Designing an antibody against Arabidopsis gibberellin-regulated protein 13

Target sequence: AHMHFLINVCAECETKSAIPPLLECGPRCGDRCSNTQYKKPCLFFCNKCCNKCLCVPPGTYGNKQVCPCYNNWKTKSGGPKCP

Starting antibody variable domains: VH: QVQLVQSGAEVKKPGSSVKVSCKASGYTFDYYNISWVRQAPGQGLEWMGRILFSSGATNYAQKFQGRVTITADKSTSTAYMELSSLRSEDTAVYYCAREEIPLTDDELGEYWGQGTTVTVSS VL: QSVLTQPPSASGTPGQRVTISCSGSSSLNGSFLVNWYQQLPGTAPKLLIYDDNKRPRGVPDRFSGSKSGTSASLAISGLQSEDEADYYCAAELLSTATHVFGGGIKLTVL

The site on this Arabidopsis thaliana protein spans the helical stretch from Phe44 to Cys53, the adjoining Leu54, and the segments around Leu22 to Gly26 and Pro68 to Lys81. It mixes nonpolar surfaces with several lysines. Antibody residues carry H: for the heavy chain or L: for the light chain, target residues have no prefix, and numbering is sequential along each chain. All structures, and all verdicts on whether a substitution strengthens, weakens or maintains binding, are computed rather than measured. Each trial is compared with the working design, the best one so far.

1. What happens when H:leucine 103 to isoleucine, in CDR-H3, is combined with L:aspartate 52 to asparagine, in CDR-L2? Prediction: The pair is tolerated but brings no gain, so the starting design stays. Either residue at H:103 forms a backbone hydrogen bond with Lys74, which needs no particular side chain. Neither residue at L:52 has a stable contact with the target.

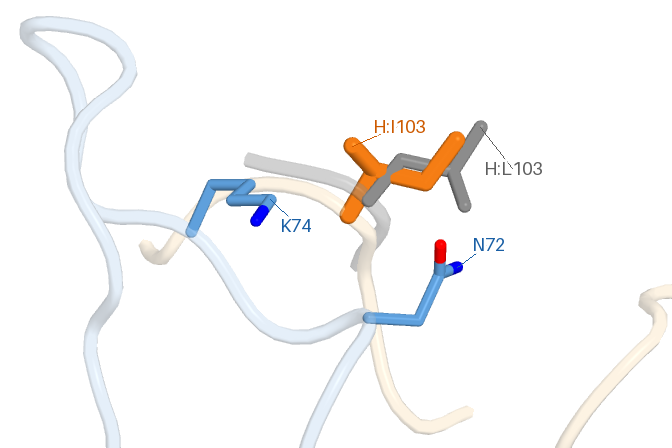
H:leucine 103 to isoleucine, with the old side chain in gray, the new one in orange, and target residues Asn72 and Lys74 in blue. These views use one predicted model apiece and draw its polar contacts as dashes; the text goes by what most predictions agree on, which may be fewer bonds.

2. How does H:asparagine 33 to leucine, in CDR-H1, fare? Prediction: The modelled interface improves, and this becomes the working design. Asparagine hydrogen-bonds to the backbone of Lys52, whereas leucine rests against Lys52 and Leu54. Nonpolar contact with the lysine's hydrocarbon stem and the nearby leucine is probably worth more than the lost bond. H:Arg50 also gains contacts with Asn51, though its positive charge now lies near Lys52.

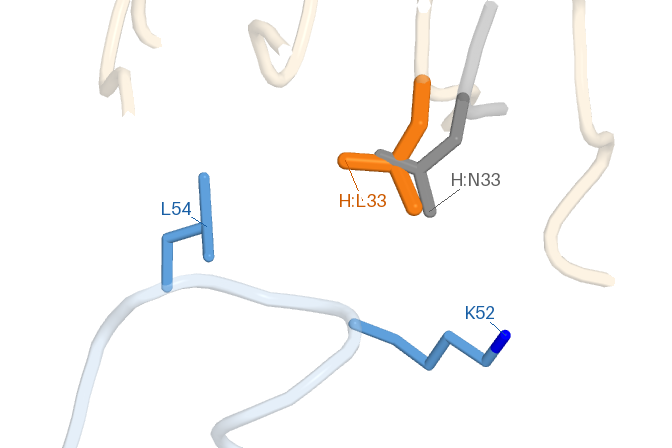
H:asparagine 33 to leucine, with Lys52 and Leu54.

3. What is the effect of H:glutamate 99 to threonine, in CDR-H3? Prediction: The variant comes out slightly ahead and is carried forward. Glutamate lies against Lys52 and forms a salt bridge with it, while threonine has no lasting target contact. Lys52 already pairs with L:Glu92, so a second carboxylate may not repay the cost of shedding its water.

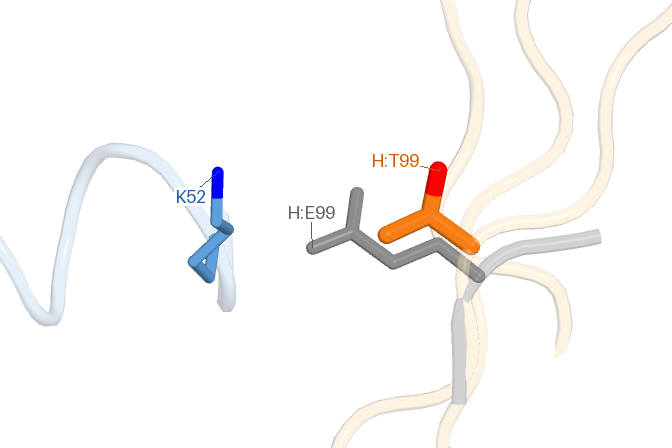
H:glutamate 99 to threonine, with Lys52.

4. What follows from L:threonine 96 to arginine, in CDR-L3? Prediction: The model finds binding about equally likely, and the working design stands. Threonine only grazes Leu23, and arginine grazes Leu23 and Glu24. No salt bridge forms with that glutamate, which suggests the new charge stays mostly in solvent.

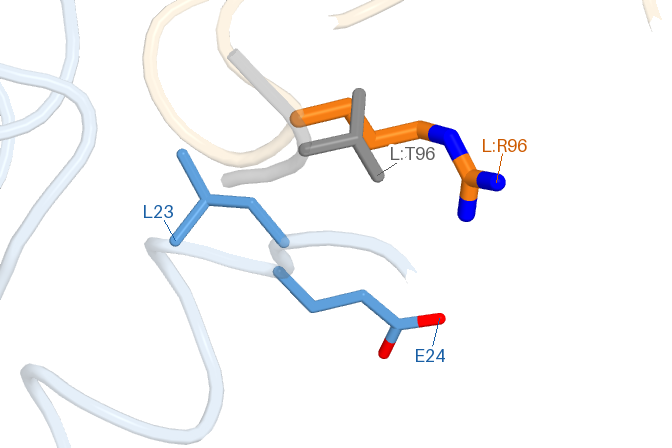
L:threonine 96 to arginine, with Leu23 and Glu24.

5. What does L:aspartate 52 to asparagine do on its own? Prediction: It comes out behind and is dropped. Neither side chain holds a contact with the target, and the shifts elsewhere offer no clear explanation. The same substitution is tolerated in trial 1, but with a partner substitution and in an earlier design.

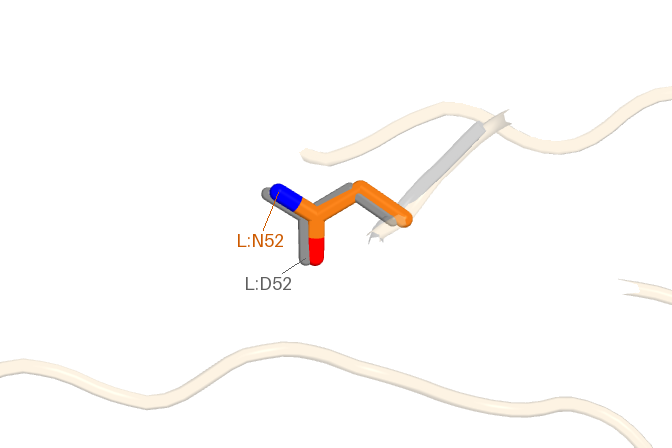
L:aspartate 52 to asparagine, with no target residue near enough to draw.

6. How does the design respond to L:serine 95 to tyrosine, in CDR-L3? Prediction: The modelled interface holds level, so serine stays. Both residues make backbone hydrogen bonds with Cys25 and Gly26. Tyrosine also leans on Gly26 and Pro27, but this extra surface appears to add little to the backbone pairing.

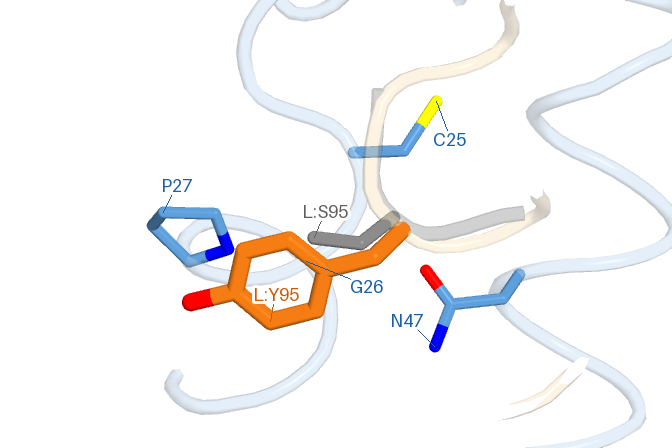
L:serine 95 to tyrosine, with Cys25, Gly26, Pro27 and Asn47.

7. What comes of H:aspartate 105 to histidine, in CDR-H3? Prediction: By the model, the variant is far less likely to bind, and it is discarded. Aspartate forms a salt bridge with Lys81, shares a backbone hydrogen bond with Lys74, and contacts Thr75 and Lys76. With histidine, the antibody cannot be placed reliably. Losing a negative charge beside this lysine-rich loop is a plausible cause, as is the ring's bulk.

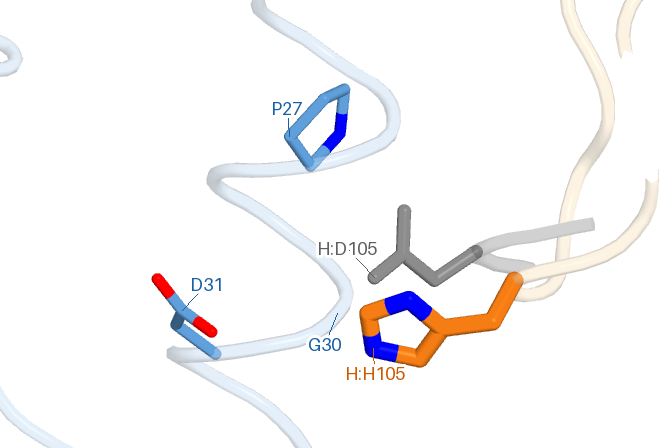
H:aspartate 105 to histidine, with the old binder overlaid on the new pose and Pro27, Gly30 and Asp31 drawn.

8. How does H:asparagine 59 to tryptophan, in CDR-H2, compare? Prediction: The modelled interface deteriorates, and asparagine is kept. Asparagine just brushes Leu23 and Leu54, while tryptophan settles against Leu22 and Leu23. However, L:Leu94 loses its contact with Asn51, and L:Ser95 its backbone bond with Cys25. Making room for the large ring may disturb the neighboring light-chain loop.

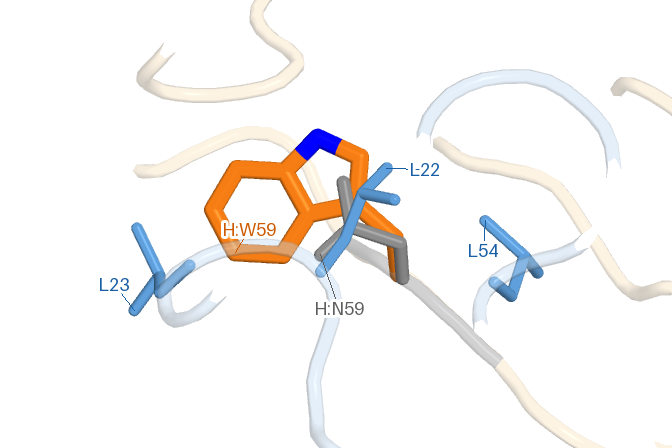
H:asparagine 59 to tryptophan, with Leu22, Leu23 and Leu54.

9. What happens with L:threonine 96 to tryptophan? Prediction: It draws level with the working design and is not adopted. A glancing contact with Leu23 becomes fuller packing against Leu22 and Leu23. Meanwhile, the salt bridge from L:Glu92 to Lys52 and the bond from L:Ser95 to Cys25 disappear, so gains and losses may cancel.

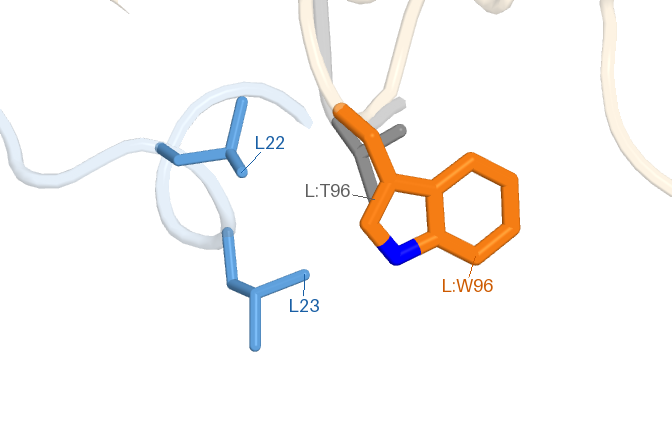
L:threonine 96 to tryptophan, with Leu22 and Leu23.

10. What is the result of H:leucine 33 to aspartate? Prediction: The substitution is severely damaging, so leucine remains. Packing against Lys52 and Leu54 is lost, aspartate finds no stable partner, and H:Ile101 also loses contact with Lys52. Leucine thus outperforms both asparagine and aspartate, suggesting that this spot favors nonpolar surface despite the lysine's charge.

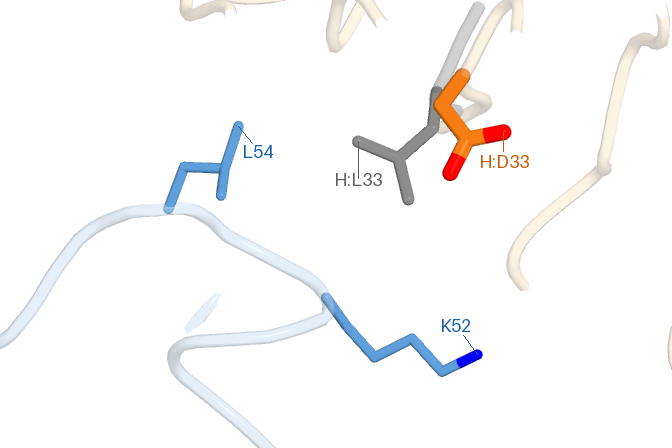
H:leucine 33 to aspartate, with Lys52 and Leu54.

11. How does H:phenylalanine 53 to isoleucine, in CDR-H2, turn out? Prediction: It falls far behind and is set aside. Phenylalanine has no persistent target contact, yet the variant yields no trustworthy model of the complex. Contacts do not explain this, although the ring might support the shape of its own loop.

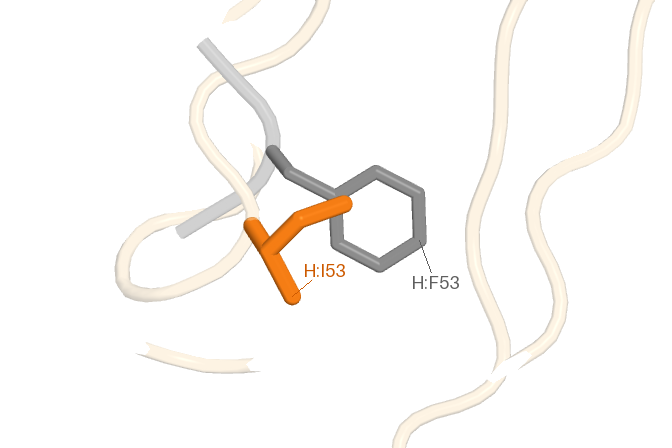
H:phenylalanine 53 to isoleucine, with no target residue in drawing range.

12. What does L:leucine 93 to asparagine, in CDR-L3, do? Prediction: Expected binding is essentially unchanged, and leucine stays. Both residues merely skim Asn51, so the target probably senses little of the switch from a nonpolar to a polar side chain.

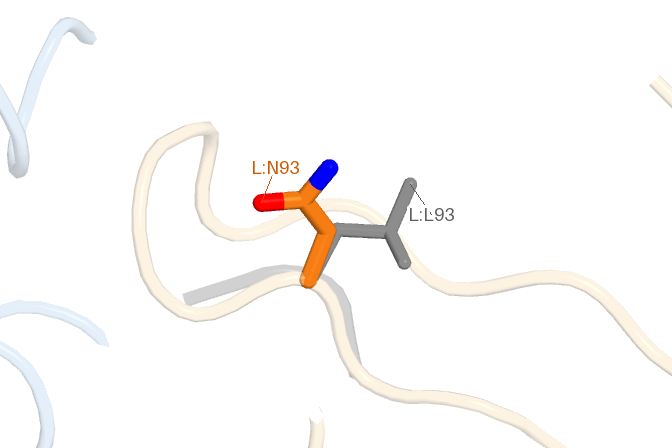
L:leucine 93 to asparagine, with no target residue close enough to show.

13. What happens when H:leucine 52 to phenylalanine, in CDR-H2, accompanies H:isoleucine 101 to glycine, in CDR-H3? Prediction: The model rates binding much less likely, and neither is kept. H:Leu52 sits against Cys53 and Cys69, and H:Ile101 against Lys52 and Trp73, whereas the variant has no dependable placement. Phenylalanine may crowd the cysteines, and glycine removes a nonpolar side chain and may loosen the loop. This trial cannot separate the two effects.

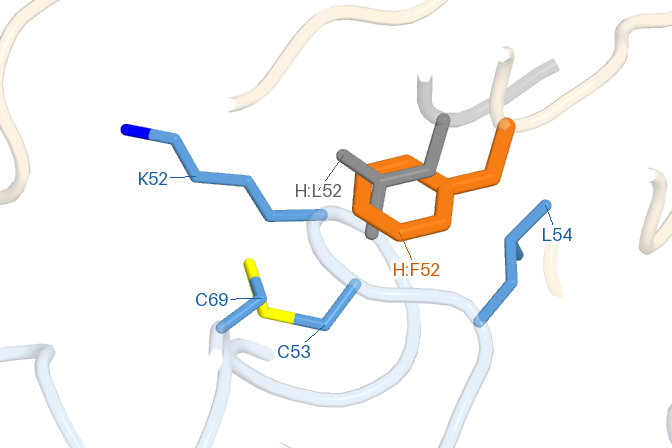
H:leucine 52 to phenylalanine, with Lys52, Cys53, Leu54 and Cys69.

14. How does L:serine 95 to leucine fare? Prediction: It is tolerated without benefit, leaving the working design as it is. The backbone bonds with Cys25 and Gly26 persist, and leucine adds packing against Gly26. Serine, tyrosine and leucine perform alike, pointing to the backbone as this position's main contribution.

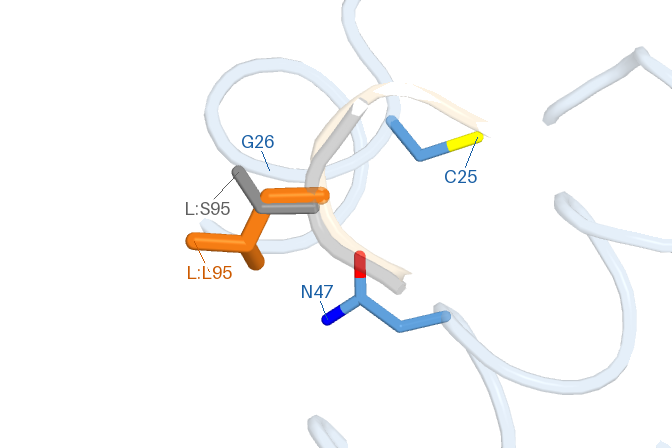
L:serine 95 to leucine, with Cys25, Gly26 and Asn47.

15. What is the effect of H:leucine 52 to tryptophan? Prediction: The modelled interface deteriorates sharply, and leucine is retained. Its fit against Cys53 and Cys69 gives way to a complex too uncertain to interpret. The space probably cannot take a large aromatic ring, a reading consistent with trial 13.

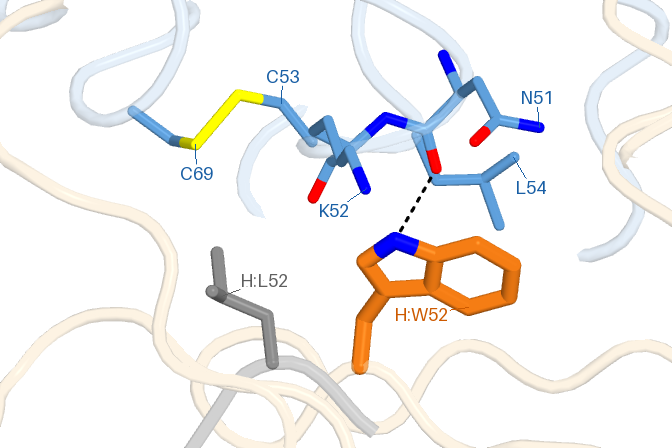
H:leucine 52 to tryptophan, with Asn51, Lys52, Cys53, Leu54 and Cys69.

16. What follows from H:leucine 103 to methionine together with H:threonine 104 to arginine, both in CDR-H3? Prediction: The pair is advantageous and enters the working design. Methionine keeps the backbone bond with Lys74 and adds packing against Asn72 and Trp73, perhaps because its flexible, unbranched chain reaches farther. At H:104, threonine lightly touches Trp73 and Lys74, and arginine is just as loosely engaged with Lys74, Thr75, Lys76 and Gly78. Neither substitution is tested alone, so the gain belongs to the pair.

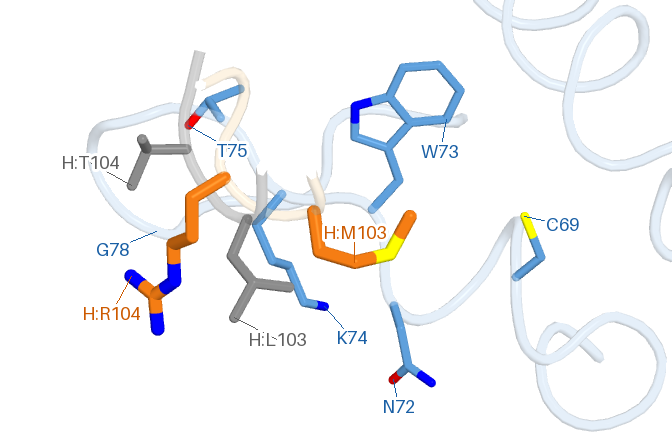
H:leucine 103 to methionine and H:threonine 104 to arginine, with Cys69, Asn72, Trp73, Lys74, Thr75 and Gly78.

17. What comes of H:threonine 99 to glutamate, which restores the starting residue? Prediction: The variant comes out slightly behind, so threonine stays. Where threonine has no stable contact, glutamate regains its packing and salt bridge with Lys52. As in trial 3, burying this charge may cost a little more than the pairing returns.

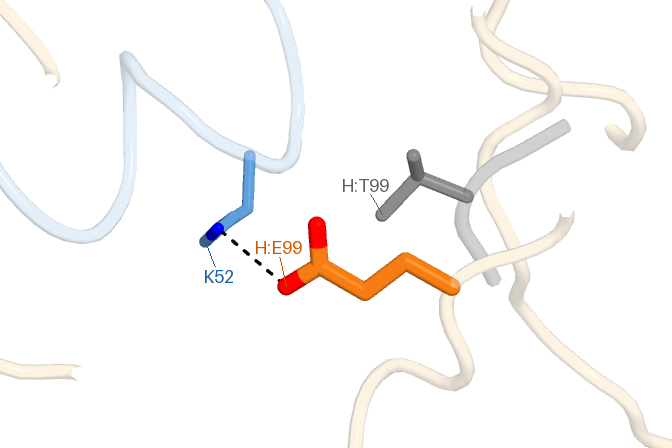
H:threonine 99 to glutamate, with Lys52.

The best design overall carries H:Leu33, H:Thr99, H:Met103 and H:Arg104. It comes out far ahead of the start in the prediction, although its interface is modelled with only moderate confidence.

Final sequences: VH: QVQLVQSGAEVKKPGSSVKVSCKASGYTFDYYLISWVRQAPGQGLEWMGRILFSSGATNYAQKFQGRVTITADKSTSTAYMELSSLRSEDTAVYYCARTEIPMRDDELGEYWGQGTTVTVSS VL: QSVLTQPPSASGTPGQRVTISCSGSSSLNGSFLVNWYQQLPGTAPKLLIYDDNKRPRGVPDRFSGSKSGTSASLAISGLQSEDEADYYCAAELLSTATHVFGGGIKLTVL

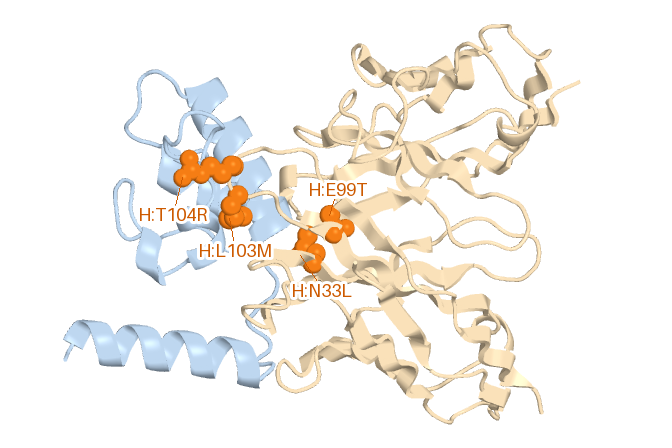
The whole final complex, with the target in pale blue, the antibody in pale orange, and side chains that differ from the start as orange spheres.

For this target, the predictions favor medium-sized nonpolar side chains at the center of the site: H:Leu33 against Lys52, H:Leu52 against Cys53 and Cys69, and H:Ile101 against Lys52 and Trp73. They also favor H:Met103 against Asn72 and Trp73, in company with H:Arg104. Aspartate is strongly preferred to histidine at H:105, beside Lys81, while neutral threonine has a slight edge over glutamate at H:99. L:95 offers its backbone to Cys25 and Gly26 and accepts varied side chains, and the peripheral L:93 and L:96 tolerate the replacements tried.

Other contacts appear in the model but are not tested by substitution. H:Tyr31 meets Pro68, Cys69 and Asn72, L:Leu33 and L:Leu94 cover Phe44 and Lys48, and L:Asp51 and L:Glu92 pair with Lys48 and Lys52, respectively.

The predictions argue against aspartate at H:33, tryptophan at H:52 or H:59, and phenylalanine at H:52 combined with glycine at H:101. They also favor keeping H:Phe53 and, less firmly, L:Asp52, even though neither makes a stable contact with the target.